# A nanobody against a RelE/ParE family toxin

The surface covered by this nanobody was a largely helical face of a type II toxin-antitoxin system RelE/ParE family toxin from Actinomycetota. Strands and loops completed the site, which mixed nonpolar side chains with glutamates, glutamines and arginines.

Target sequence: MTTWSAEFYEDSNGKRPVEAWMQRLGSVEFEAMATAIEEVLQRQGLELAGTAWMKALGEGLFEFRVRHDASTIRALYSDSGASAPTIPAKILLRLFVHFHGQKVILLLHGYDKGRDDSARRQNKEIQEAHKRLRAWRIAKARAAKRKR

Starting nanobody: EVQLVESGGGLVQPGGSLRLSCAASGFTPNFSNVAWFRQAPGKEREGVSGIYIKTERPYYADSVKGRFTISSDNAKNTVYLQMNSLRPEDTAVYYCARIERINFNGFYPDKYDYWGKGTLVTVSS

The predicted pose of the binder on its target:
């Protein structure tokens, strides 16, 4: 079985915003996001579009929606047959991604909707993800021209 | 400087058990993934098991699921690999590796910054 690989978007200063964001998450949220990426996103990729896990936002941007804690995800999607969780945690995480290359998932922007679920906040985070995708495309095009 | 030292390898009969240790020194307080890799003679290095130090979340290669258990003792800066129900095909040099950042592609050796020298595990009847 061929899985998708995950790649952190890296800005012009060498910073990786999604990595930094995940480092700031609490352990429950970190484990939920990491498990969702490994057991769902990397295994299914673009096939998630149109499911509860993923919404297309246009221009090649997708919103990956994590609504389950890690133990629930393992019970439903892992081969291990993990036990049901004892106390499920409320998880409302969003990760904005772009699919490119040979099964590569570019991780652009993440936010915790559980702390502020207003439409204004959600639109701001979507705009940031689009901005990063445009920056990434410009940098990729410049790198391709320098190789000629 | 970060150093990784594996221990616990040896000779064991099929069905037996071994516990490997990976002791780290000079580590930074950043995020770390620690993984065990193994390499049998004439074969490519392959991933065995890994752990996210922050959450102690383990992950396993399919070939070892249910038989191997990875754990950490963060106070001692040590990661353990409990290997049960050992088979002859588990014979290899086992390496501990560490990366100081988040890594979802857990078993790509080129991503790991630090490596131990390895410990030999021989499973033979």
């Amino acid at each position: 079985m061929t899985t998708w690989s995950a790649e952190f978007y890296e800005d012009s200063n060498g910073k990786r915003p999604v990595e930094a964001w995940m480092q700031r998450l609490g352990s429950v949220e970190f484990e939920a996001m990491a498990t969702a990426i490994e057991e769902v996103l990397q295994r299914q990729g673009l096939e998630l579009a149109g499911t509860a896990w993923m919404k297309a936002l246009g221009e090649g941007l997708f919103e990956f929606r994590v609504r389950h804690d890690a133990s629930t995800i393992r019970a439903l999607y892992s081969d291990s047959g993990a036990s049901a969780p004892t106390i499920p945690a409320k998880i409302l995480l969003r990760l904005f991604v772009h699919f490119h290359g040979q099964k590569v998932i570019l991780l652009l922007h993440g936010y915790d909707k559980g702390r502020d679920d207003s439409a204004r906040r959600q639109n701001k985070e979507i705009q940031e993800a689009h901005k990063r995708l445009r920056a990434w495309r410009i940098a990729k095009a410049r790198a391709a021209k320098r190789k000629r | 400087e970060v150093q990784l030292v594996e221990s616990g390898g040896g000779l064991v009969q099929p069905g037996g058990s071994l516990r490997l240790s990976c002791a780290a020194s000079g580590f930074t307080p950043n995020f770390s993934n620690v993984a065990w890799f193994r390499q049998a003679p004439g074969k490519e290095r392959e991933g065995v098991s890994g752990i996210y130090i922050k959450t102690e979340r383990p992950y396993y290669a399919d070939s070892v699921k249910g038989r191997f258990t990875i754990s950490s003792d963060n106070a001692k800066n040590t990661v353990y690999l409990q290997m049960n129900s050992l088979r002859p095909e588990d014979t290899a040099v086992y390496y501990c590796a560490r990366i100081e950042r988040i890594n979802f592609n857990g078993f790509y050796p080129d991503k790991y910054d630090y490596w131990g020298k390895g410990t030999l595990v021989t499973v033979s009847s």

All structures and binding effects described here were predicted by computation, and none was measured in an experiment. Residues are numbered sequentially along each chain, without an antibody numbering scheme. Every mutation was made in the nanobody, and each variant was compared with the parent sequence, meaning the best design up to that point.

1. R101W replaced a CDR3 arginine that lay against target R16 and E19, close to the like charge of R16. The mutation was predicted to impair binding and was discarded. The variant could not be placed reliably on the target, so its contacts offered no explanation, but removing the charge was evidently not enough when a bulky ring took its place.

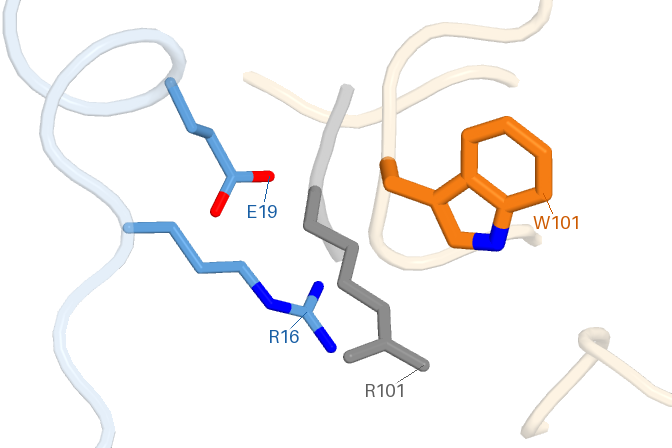
R101W overlaid on the parent pose near target R16 and E19, with the old side chain gray, the new one orange and target residues blue. Here and below, any dashes link polar atoms that lie close in one sampled model; the description keeps to bonds found in a majority of the models.

2. F104Y added a hydroxyl to a CDR3 phenylalanine surrounded by target A6, F8, M22, A34, I37, E38 and L107. Predicted affinity fell, and F104 stayed. No dependable pose emerged, though a mostly nonpolar pocket would plausibly offer little compensation for stripping water from a hydroxyl.

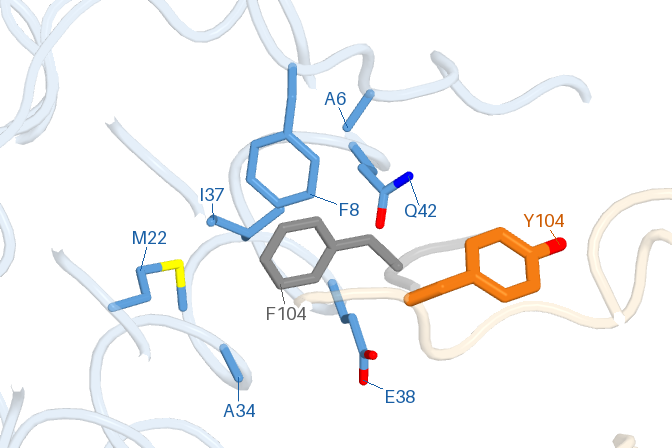
F104Y overlaid on the parent pose among target F8, M22, A34, I37 and E38.

3. T55N and F104R were made together. In CDR2, T55 had touched target S27 and F30 and hydrogen-bonded to E31, while F104 had filled the nonpolar pocket. The variant was a poorer predicted binder and was set aside. Its binding geometry was uncertain. Burying an arginine was a likely cost, but this could not be separated from the effect of T55N.

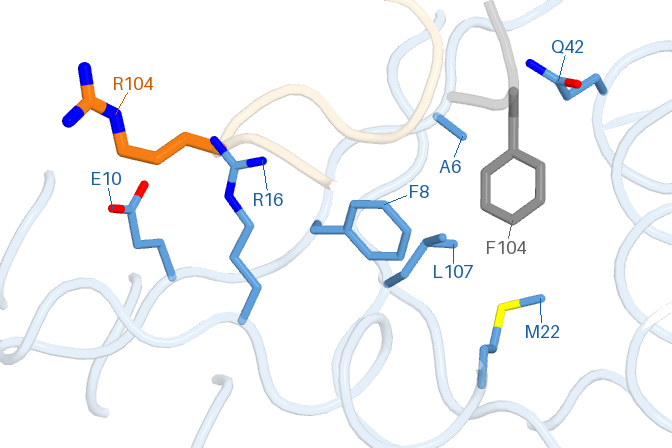
F104R overlaid on the parent pose near target A6, F8, M22 and L107.

4. R101E and F104E put acids in place of the arginine beside target R16 and E19 and the phenylalanine in the pocket. The predicted effect was strongly negative, and neither was kept. The complex had no trustworthy pose. Any attraction between E101 and target R16 may have been outweighed by repulsion from E19 or by the cost of a carboxylate in the pocket.

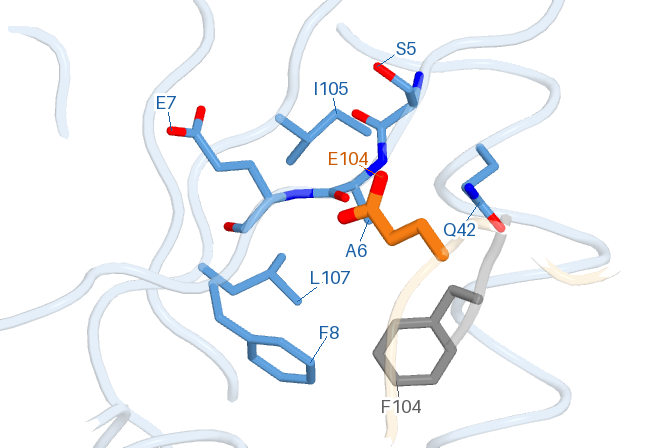
F104E overlaid on the parent pose near target A6, F8, Q42 and L107.

5. R101G removed the side chain that had rested against target R16 and E19. This variant was predicted to bind more tightly and became the parent sequence. G101 only grazed target E19 and Q23. Relief of charge repulsion may have helped, but since tryptophan had also removed the charge, glycine's small size or backbone freedom probably mattered too.

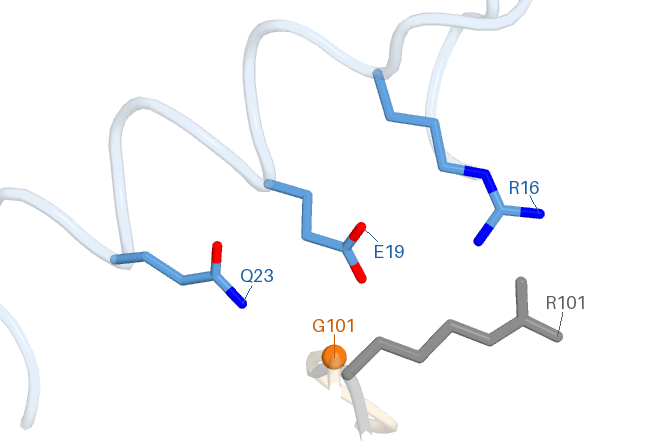
R101G beside target R16, E19 and Q23.

6. F31N in CDR1 and Y59N in CDR2 replaced two aromatic residues that had no lasting target contact in the parent sequence. Predicted affinity rose, and both were carried forward. N31 hydrogen-bonded to target Q23, while N59 found no regular partner. In CDR3, the F104 backbone gained a bond to target Q42, and N105 settled against target S5 and bonded to the A6 backbone. Binder Y52 lost its contacts with target E38, and binder K54 its bond to the target L25 backbone. The benefit may have come from this wider adjustment and could not be assigned to either mutation.

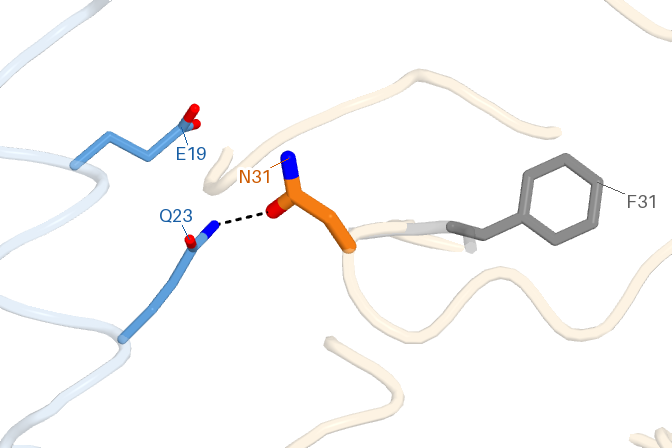
F31N near target E19 and Q23, with the earlier binder overlaid on the new pose.

7. I102L and G106V both altered CDR3. I102 had contacted target F8, E19, M22 and F30, with its backbone bonded to E19, whereas G106 had no persistent contact. The pair was predicted to improve binding and entered the parent sequence. L102 kept the same contacts and added a bond from its backbone to target R16, while binder F104 gained target L107 and lost A6. V106 remained without a partner. Leucine's branching may have suited the patch better, or valine may have restrained the loop.

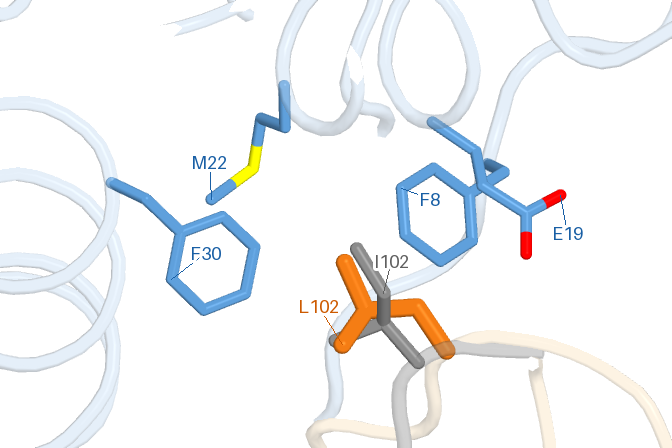
I102L against target F8, E19, M22 and F30.

8. F104Y was tried in this new background, where F104 touched target F8, M22, A34, I37, E38 and L107 and bonded through its backbone to Q42. The variant was predicted to bind much more weakly and was rejected. Tyrosine retained all of these contacts except L107, but binder T55 parted from target F30 and binder N105 lost its bond to Q42. The pocket appeared to accept the hydroxyl only at the expense of the surrounding fit.

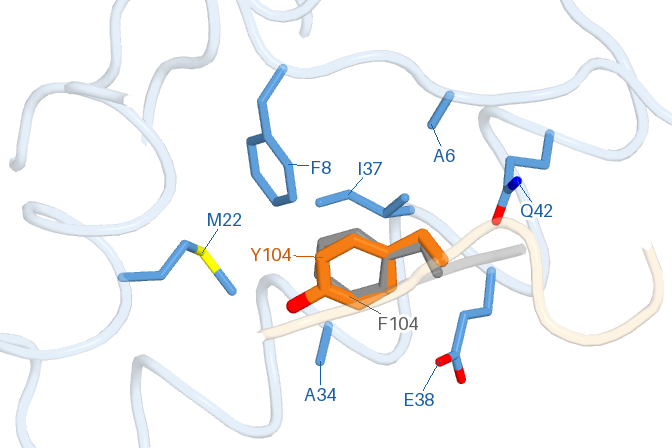
F104Y among target F8, M22, A34, I37, E38 and Q42.

9. L102Y was combined with N105L. L102 had covered target F8, E19, M22 and F30, while N105 had lain against S5 and A6 and hydrogen-bonded to Q42 and the A6 backbone. Predicted affinity fell sharply, leaving the parent sequence in place. Y102 reached target E38 with a hydrogen bond but gave up packing against E19 and M22, along with the bond to R16. L105 touched only target S5. Leucine cannot make the hydrogen bonds of an amide side chain, a likely cost, although the larger residue at 102 may have contributed.

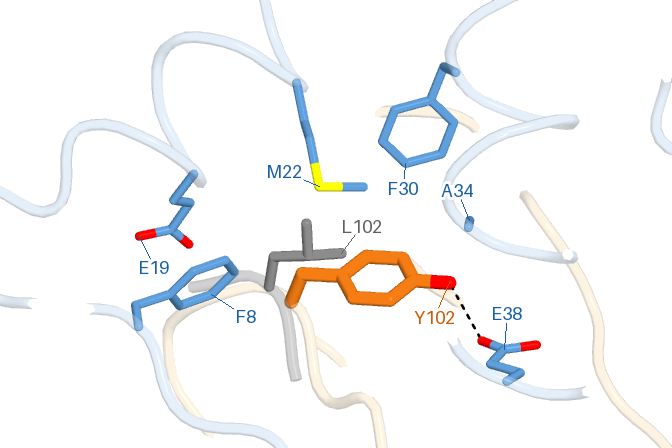
L102Y among target F8, E19, M22, F30 and E38.

10. L102I and F104I placed isoleucine at two positions that shared target F8 and M22, with F104 also reaching A34, I37, E38 and L107. The result was a far poorer predicted binder, which was dropped. I102 packed much as leucine had. I104 touched target A6, F8, I37 and L107 but lost M22, A34, E38 and the bond to Q42. Because earlier parents had accommodated I102, incomplete filling of the pocket by I104 seemed the likelier cause.

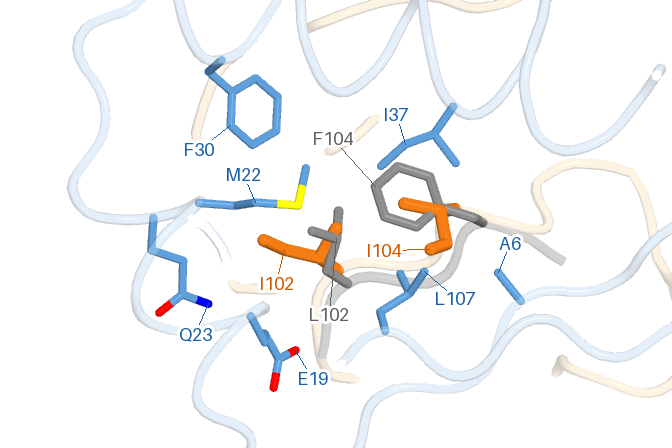
F104I and L102I near target A6, E19, M22, F30, I37 and L107.

11. N59Y restored tyrosine at a position that only brushed target E38, and L102Q put an amide in place of the leucine on F8, E19, M22 and F30. Together they were predicted to impair binding severely, and both were discarded. No reliable arrangement of the complex was found. A flexible polar side chain may have suited the patch poorly, but the share of each mutation was unknown.

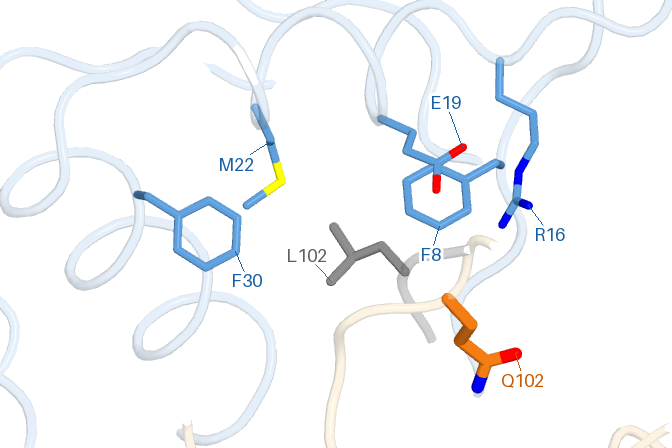
L102Q overlaid on the parent pose near target F8, R16, E19, M22 and F30.

12. Y52D replaced a CDR2 tyrosine that leaned on target F30 and hydrogen-bonded to Q23. The predicted effect was large and negative, so Y52 remained. Aspartate made no lasting contact, and binder N31 lost the bonds it had made in the parent to target E19 and Q23. The short acid presumably could neither cover F30 nor reach Q23, and its charge was ill matched to a site rich in glutamates.

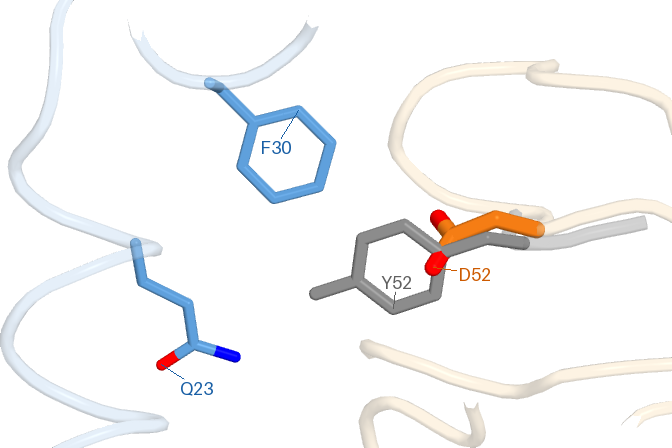
Y52D beside target Q23 and F30.

13. L102H introduced an imidazole where leucine had met target F8, E19, M22 and F30. Predicted affinity was essentially unchanged, and the parent sequence kept leucine. H102 preserved the packing against F8, E19 and F30 and the backbone bond to E19, but lost M22 and the bond to R16. Those two contacts therefore seemed dispensable, and a compact ring with some polarity acceptable.

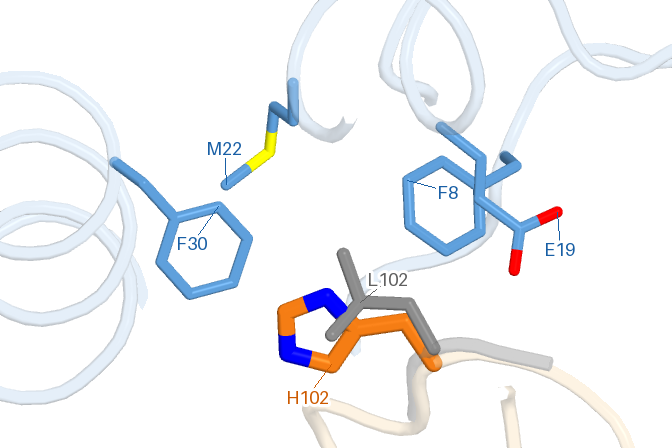
L102H against target F8, E19, M22 and F30.

14. N59Y and Y108R changed two peripheral residues, N59 in glancing contact with target E38 and Y108 of CDR3 resting on S5. The variant was predicted to bind far more weakly and was not retained. Y59 and R108 scarcely reached those same partners. Binder Y52 switched its hydrogen bond from target Q23 to E38, binder N31 lost its bond to E19, and binder R57 left A34. A disturbance of CDR2 may have been responsible, although neither mutation was isolated.

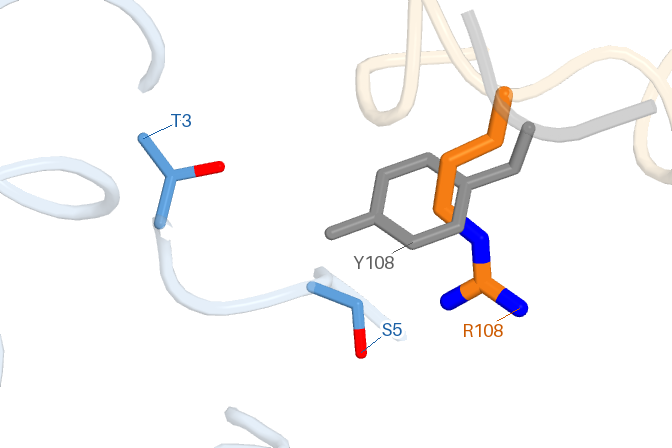
Y108R near target T3 and S5.

15. N105A removed the amide that bonded to target Q42 and the A6 backbone, and Y108F removed the hydroxyl from the ring on target S5. Predicted affinity fell steeply, and the parent sequence stood. The pose was too uncertain to interpret. Loss of the N105 hydrogen bonds would fit both this result and variant 9, though each included a second mutation.

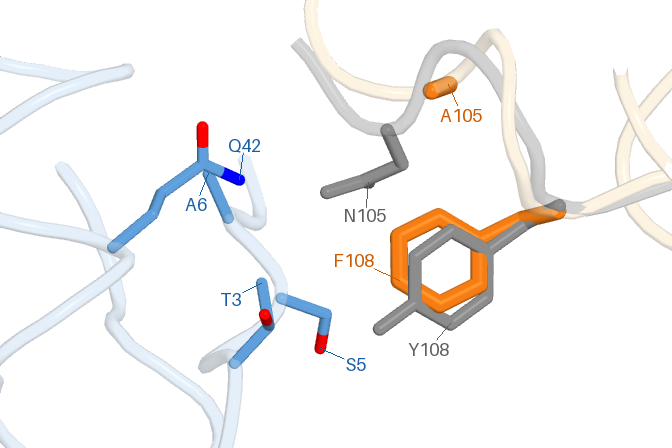
Y108F and N105A overlaid on the parent pose near target T3, S5, A6 and Q42.

16. I53T changed a CDR2 residue with no regular target contact, and Y108D replaced the tyrosine on target S5. This was a better predicted binder, and it became the parent sequence. Neither new residue held a contact with the target, and binder N31 lost its bond to target E19. The contacts did not explain the gain, but they suggested that neither this bond nor the ring at 108 was essential.

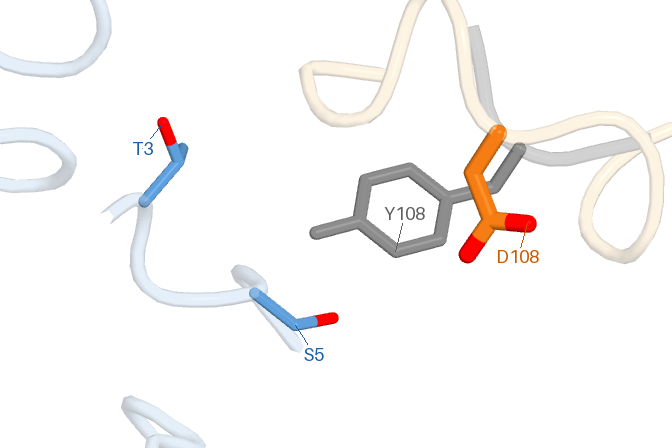
Y108D near target T3 and S5.

17. T55V exchanged a hydroxyl for a methyl group on a residue touching target F30, and N59Y enlarged the residue that skimmed E38. The predicted effect was negative, and neither was adopted. V55 still touched F30, while Y59 both packed against E38 and hydrogen-bonded to it. These added contacts left the decline unexplained.

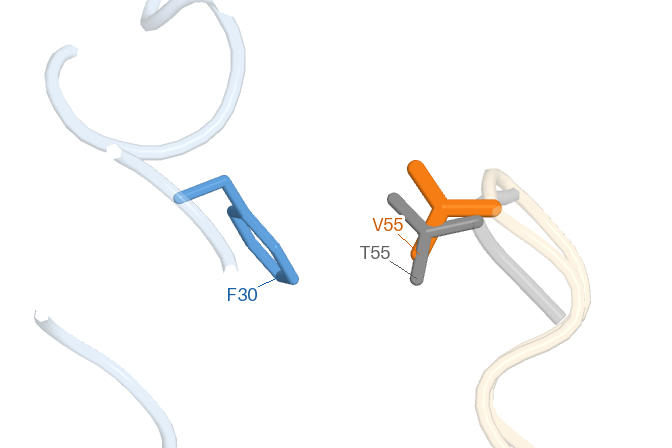
T55V beside target F30.

The best design was variant 16, which carried F31N, I53T, Y59N, R101G, I102L, G106V and Y108D. It was predicted to bind far more tightly than the starting nanobody, and its interface was modelled with confidence.

Final nanobody: EVQLVESGGGLVQPGGSLRLSCAASGFTPNNSNVAWFRQAPGKEREGVSGIYTKTERPNYADSVKGRFTISSDNAKNTVYLQMNSLRPEDTAVYYCARIEGLNFNVFDPDKYDYWGKGTLVTVSS

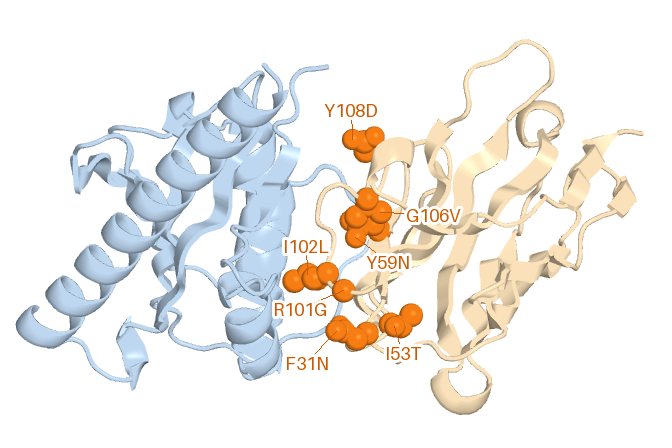
The whole final complex, with the target pale blue, the binder pale orange and side chains that differ from the start as orange spheres.

Against this target, the predictions favored an interface anchored by CDR3. Binder position 104 called for phenylalanine in the pocket formed by target F8, M22, A34, I37, E38 and L107. Position 102 suited leucine against target F8 and F30, with histidine about as good, and its backbone bonded to target E19. Glycine was preferred at 101, and asparagine at 105 appeared valuable for its hydrogen bonds to target Q42 and the A6 backbone.

Outside CDR3, the predictions favored tyrosine at 52, spanning target F30 and Q23. In the final model, binder N31 also bonded to Q23 and binder T55 touched F30, while binder R57, which was never varied, formed salt bridges with target E31 and E38.

The clearest choices to avoid, for predicted binding, were tyrosine at 104, a bulky residue at 101 and aspartate at 52. Paired mutations gave less direct evidence against charged or smaller side chains at 104, nonpolar ones at 105, tyrosine or glutamine at 102, and a return to tyrosine at 59.